Designing a minibinder against the exodeoxyribonuclease 7 small subunit from Rhodothermales

Target sequence: MDYTPIPSDDHLSFEAALTRLQEIVQHLEDDRLDLEASILAYEEGLKLARYCLEQLRTAELRIQQLSLDGEGNPESPD

Starting binder: SLTTSEALEELAEPIEEVEEAIEEALEEGESEERIARLMMILGLRLARRAILELKRQVEELAREATGENGEDAANQ

The two are predicted to dock like this:
């Protein structure tokens, strides 16, 4: 059975990256990878973690900006 | 499904277990390969914990921003 990965950001977004990071940890814990494969998995895990942190930091800044701009009237000035 | 706070609590024990395994491996003089694997596992679990902690902080910030707007009730 084949499935086609969705290349949009919706599936490689924060939740998908976090799920994949958890899967990588499980593969390392199962001790089924040799050292070289483990290092590659670890590098992918670090990239996923960095991506997740960047998404959260961007969200944090956006929320802070909305607090400065929004005062309860979303239809106010453009 | 688990809230972010519950997920963070579930990570504490597995992280402590890996830390202890690393300490035991160092004391017993286990191979560098095994120690490296344990450190990779620890590193990714710590990274995942940091992500979940930041996620909780962002969710709290979003609630405060929405709550402040909702308490003003100027929108309603």

All structures and binding outcomes here are computer predictions, not measurements.

1. What does L44F do to the starting binder? Prediction: it is expected to reduce affinity sharply. Leu44, on the binder's second helix, sits among the target's Leu21, Val25, Tyr42, Gly45 and Leu46. With phenylalanine, the candidate has no reliable modelled position on the target, perhaps because a rigid ring fits this hydrophobic pocket poorly.

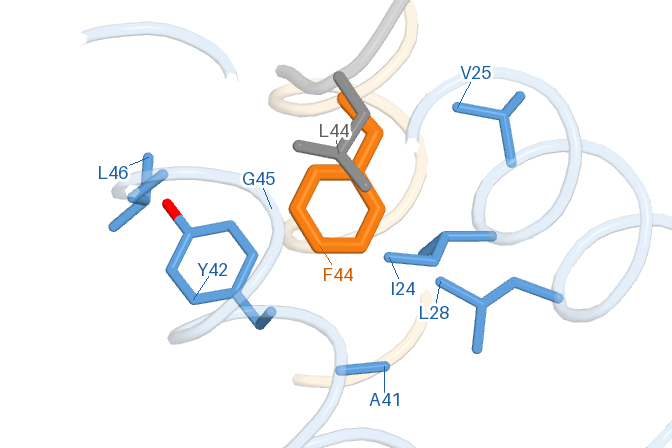
L44F near target Val25, Tyr42 and Leu46, with the old side chain gray, the new one orange and target residues blue. Throughout, dashed lines are the polar contacts of just the one model drawn; the text counts only contacts that most of the models share.

2. How does R45K/I51Y fare? Prediction: binding is greatly impaired. Binder Lys45 keeps arginine's salt bridge to target Glu29 but loses touch with Val25. Binder Tyr51 gives up isoleucine's contacts with target Phe14 and Ala49 and meets Leu18 and Leu56 instead. The ring may be too bulky, but the effects of the two replacements cannot be separated.

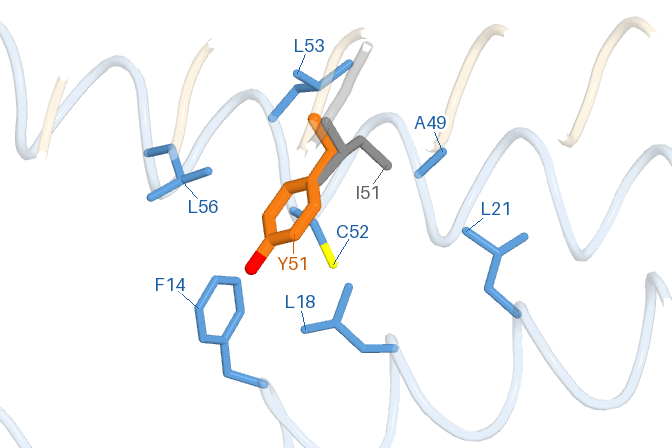
I51Y with target Phe14, Leu18, Ala49 and Leu56.

3. What follows from L44M? Prediction: it is expected to hurt binding. Binder Met44 still meets target Tyr42, Gly45 and Leu46, but trades Leu21 and Val25 for Ile24 and Leu28. Both side chains are hydrophobic, so leucine's branched shape probably matters.

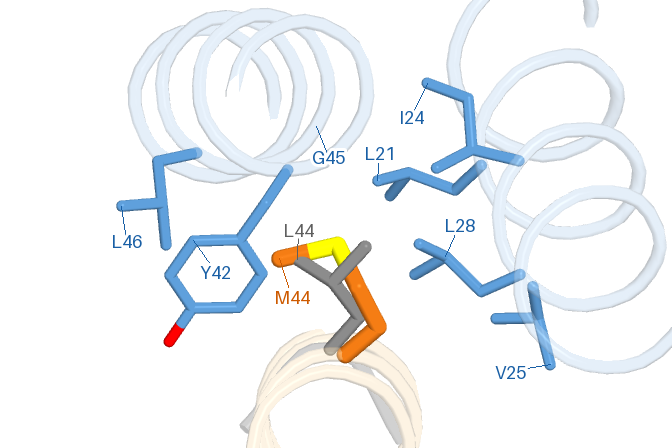
L44M among target Leu21, Ile24, Val25 and Leu28.

4. What is the effect of E33M? Prediction: binding is reduced. Glutamate and methionine both rest against target Leu35. Elsewhere, binder Leu8, Ile15 and Val18 gain target contacts, while binder Leu44 loses target Leu46 and binder Leu54 loses target Leu56. The local contact does not explain the decline, though the wider rearrangement might.

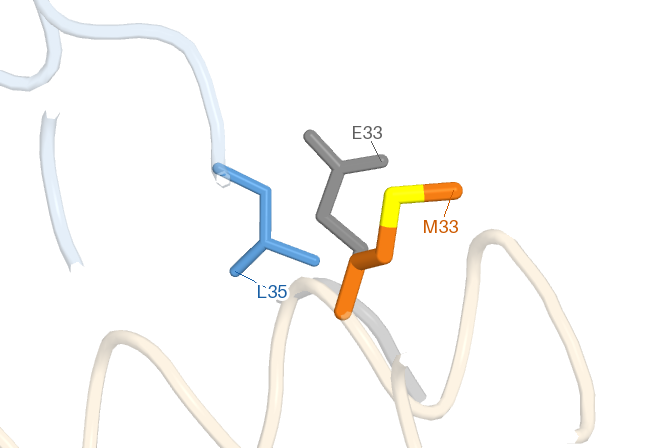
E33M beside target Leu35.

5. How does R37I/K55V compare with the parent sequence? Prediction: the pair is expected to reduce affinity. Binder Arg37 forms a salt bridge with Asp31 and a hydrogen bond to the backbone of Leu33, both in a target loop; isoleucine only leans on Ser38. Binder Val55 keeps target Phe14 and Leu56 but loses lysine's salt bridge to Glu15. Either loss may contribute, even though binder Arg34 now pairs with Asp31.

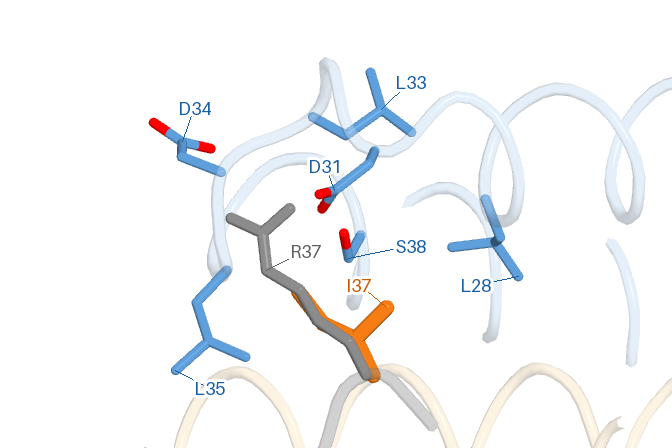
R37I with target Asp31, Leu33 and Ser38.

6. What happens with I51V? Prediction: it is expected to enhance affinity. Binder Val51 keeps isoleucine's contacts with target Phe14, Ala49, Cys52 and Leu53 and adds Leu18, while binder Leu54 gains target Leu53. A side chain one carbon smaller may let the helix settle more snugly. This candidate becomes the parent sequence.

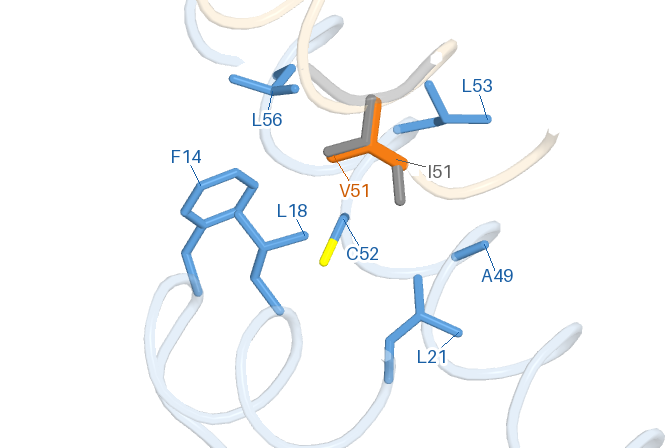
I51V among target Phe14, Leu18, Ala49, Cys52 and Leu53.

7. What does V51F bring? Prediction: binding is severely impaired. Valine's packing between target Phe14, Leu18 and Leu53 gives way to a complex too uncertain to interpret. Together with the tyrosine candidate, this suggests that the site has little room for a ring.

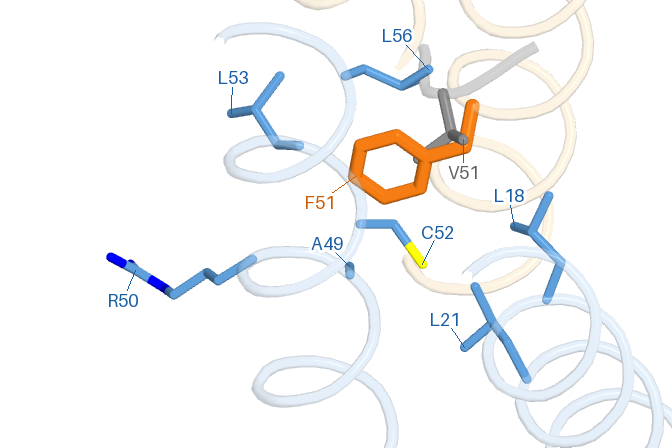
V51F with target Leu18, Ala49, Cys52 and Leu53.

8. How does A50I perform? Prediction: it is expected to hurt. Binder Ala50 just grazes target Leu53, and isoleucine finds no lasting partner. Binder Leu54 loses target Leu53, while binder Leu52 gains target Leu18. The extra bulk may disturb neighbouring packing.

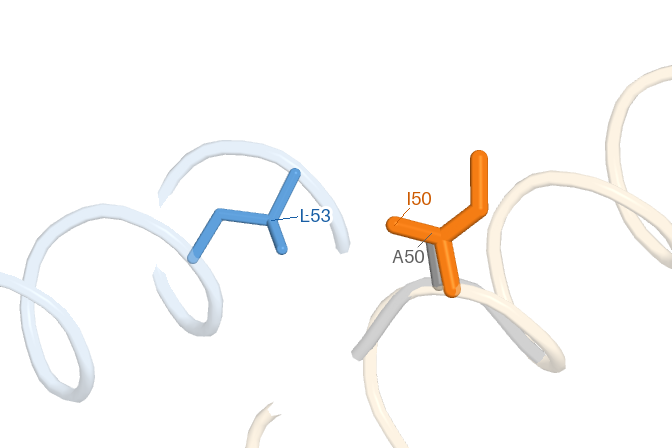
A50I near target Leu53.

9. What comes of L44F/L61E? Prediction: a steep fall in affinity is expected. The model cannot place this candidate with confidence. L44F did the same alone and could account for the result. A glutamate at binder position 61 might also repel nearby target Glu60, but its effect is not isolated.

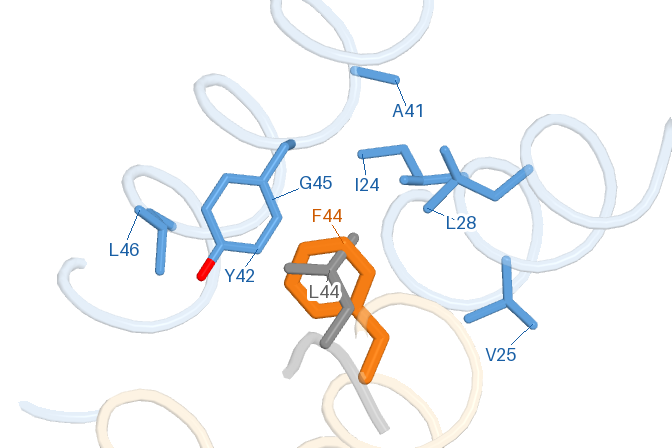
L44F with target Ile24, Val25, Tyr42 and Leu46.

10. What does I41H change? Prediction: binding is reduced. Histidine, like isoleucine, touches target Leu28 and Glu29, but binder Arg37 loses its packing against target Asp31 and its hydrogen bonds to Ser38 and the Leu33 backbone. The polar ring may unsettle this end of the interface, despite added packing by binder Arg37 and Leu44.

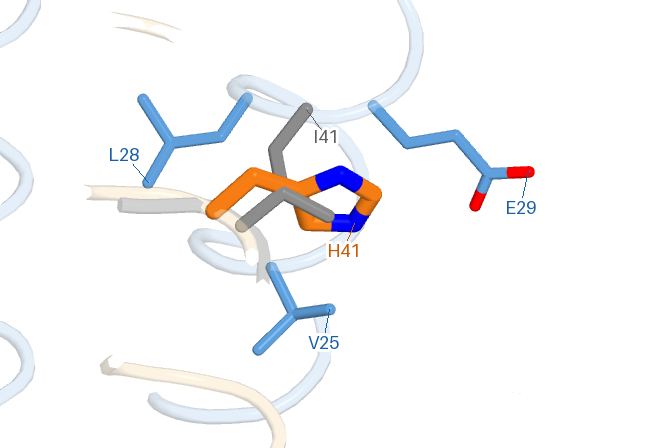
I41H beside target Leu28 and Glu29.

11. Where does M40Y lead? Prediction: it is predicted to impair binding. Binder Tyr40 lies against target Ser38, Ile39 and Tyr42, just as methionine does, so the contacts offer no explanation. A flexible chain may follow this surface better than a flat ring.

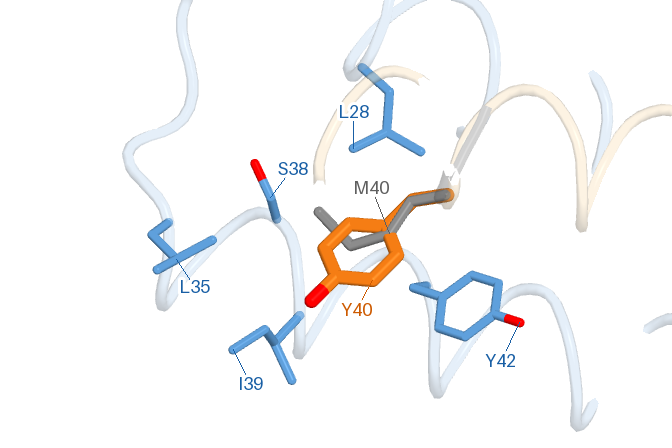
M40Y against target Ser38, Ile39 and Tyr42.

12. What is the result of A47E? Prediction: it is expected to help. Binder Ala47 only brushes target Ala49, whereas glutamate packs against both Leu46 and Ala49. No salt bridge appears, so the benefit may come from its carbon stem covering hydrophobic surface. The replacement joins I51V in the parent sequence.

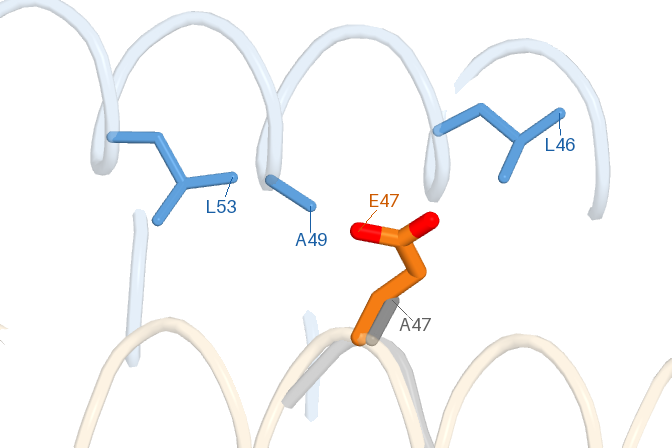
A47E with target Leu46, Ala49 and Leu53.

13. What about L61R? Prediction: binding is essentially unchanged. Binder Arg61 keeps leucine's packing against target Glu60 and adds a salt bridge to it. Water may compete with a charge pair at the edge of the interface, leaving little net gain. Leu61 stays.

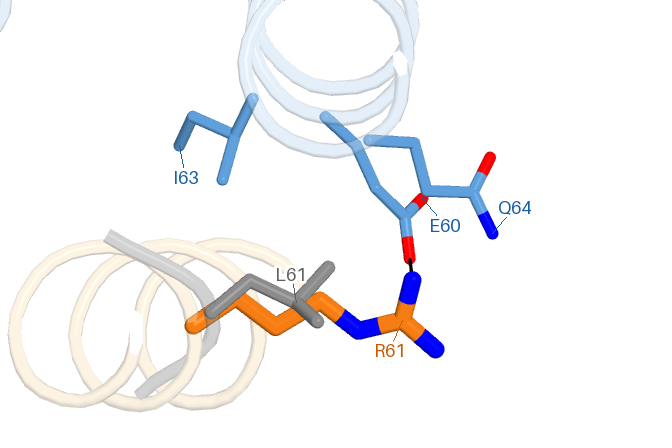
L61R near target Glu60, Ile63 and Gln64.

14. How does A62T compare? Prediction: affinity is expected to stay about the same. Alanine and threonine both scarcely reach target Ile63, so this binder position probably contributes little. The parent sequence keeps Ala62.

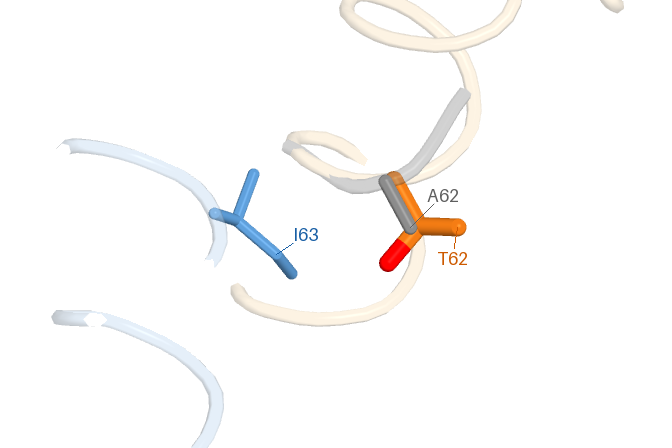
A62T near target Ile63.

15. What does R45K/R48I do? Prediction: the pair is predicted to improve binding. Binder Lys45 retains arginine's packing on target Val25 and its salt bridge to Glu29. Binder Ile48 touches target Leu21 and Gln22, as arginine does. Isoleucine may suit Leu21 better, but the contacts are unchanged and neither replacement is tested alone. Both enter the parent sequence.

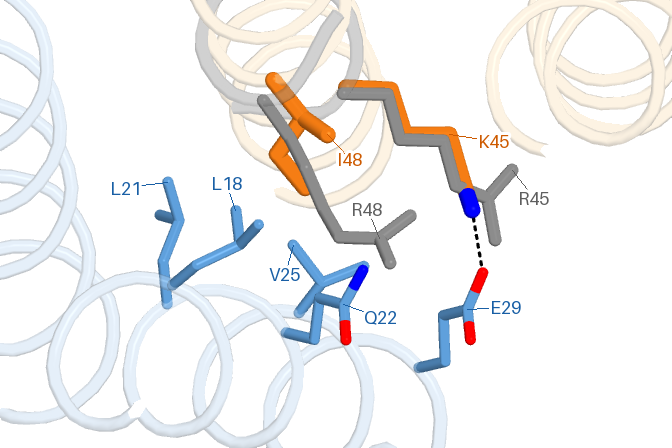
R45K/R48I with target Leu21, Gln22, Val25 and Glu29.

16. How does L44Y turn out? Prediction: binding is much reduced. Binder Tyr44 reaches target Ile24 and Leu28 and forms hydrogen bonds to the backbone of Ala41 and Tyr42, but loses leucine's contact with Leu46. As with phenylalanine and methionine, a poorer fit to the pocket is the likely cause, and the new bonds do not make up for it.

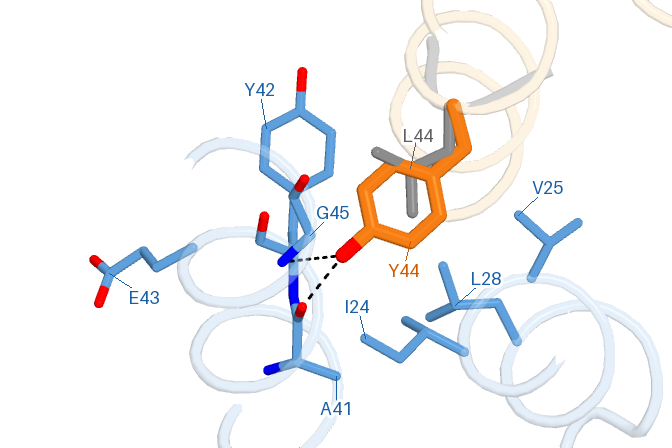
L44Y among target Ile24, Leu28, Ala41 and Tyr42.

17. What is the effect of I41L/K55L? Prediction: little change in affinity is expected. Binder Leu41 keeps target Glu29 but loses Leu28, and binder Leu55 keeps target Leu56 but loses Phe14. Binder Leu44 picks up target Leu28 and binder Arg37 gains target Asp34, which may offset those losses. Neither replacement is kept.

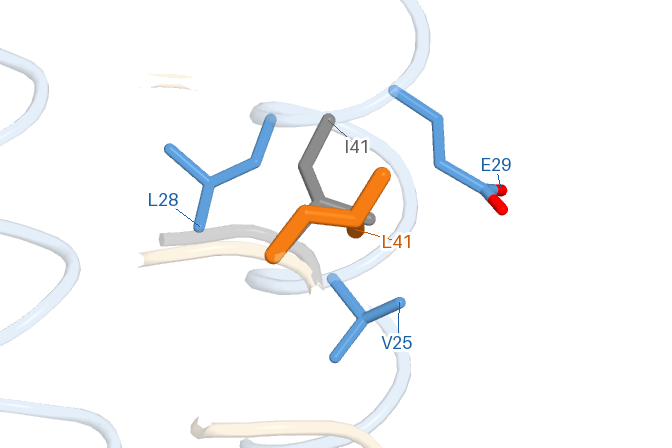
I41L with target Val25, Leu28 and Glu29.

The best design is candidate 15, which carries R45K/A47E/R48I/I51V. Its interface is modelled with confidence, and it is predicted to bind far better than the starting binder.

Final binder: SLTTSEALEELAEPIEEVEEAIEEALEEGESEERIARLMMILGLKLEIRAVLELKRQVEELAREATGENGEDAANQ

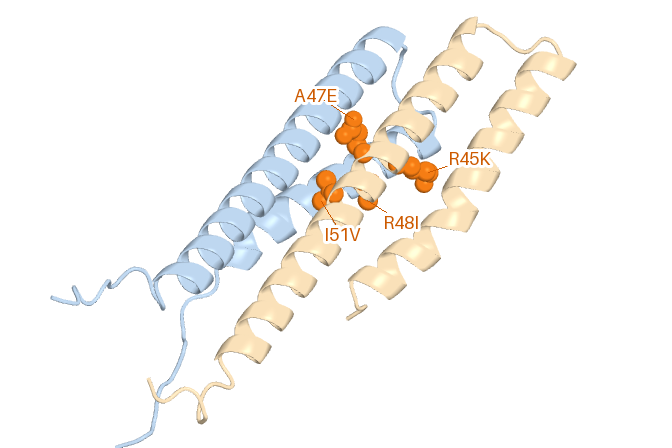
The final complex, with the target pale blue, the binder pale orange and side chains that differ from the start as orange spheres.

For this target, the predictions favor a binder helix that lays compact hydrophobic side chains along the target's helices. Binder position 44 needs leucine, of the residues tried, in the pocket formed by target Leu21, Val25, Tyr42, Gly45 and Leu46. Position 51 does best with valine, against target Phe14, Cys52 and Leu53. Binder Met40 and Ile41 flank this core, and Leu54, Lys55 and Val58 extend the packing to target Leu56. Glutamate at 47 is favored over alanine beside target Leu46 and Ala49, and isoleucine at 48 is favored together with lysine at 45.

The favored design also keeps positive charges at binder positions 37 and 45, facing target Asp31 and Glu29, while positions 61 and 62 tolerate arginine and threonine respectively. The predictions argue most strongly against aromatic rings at 44 and 51, and also against tyrosine at 40, histidine at 41, methionine at 33 or 44, isoleucine at 50 and the R37I/K55V pair. Fit appears to matter more here than an added hydrogen bond or salt bridge.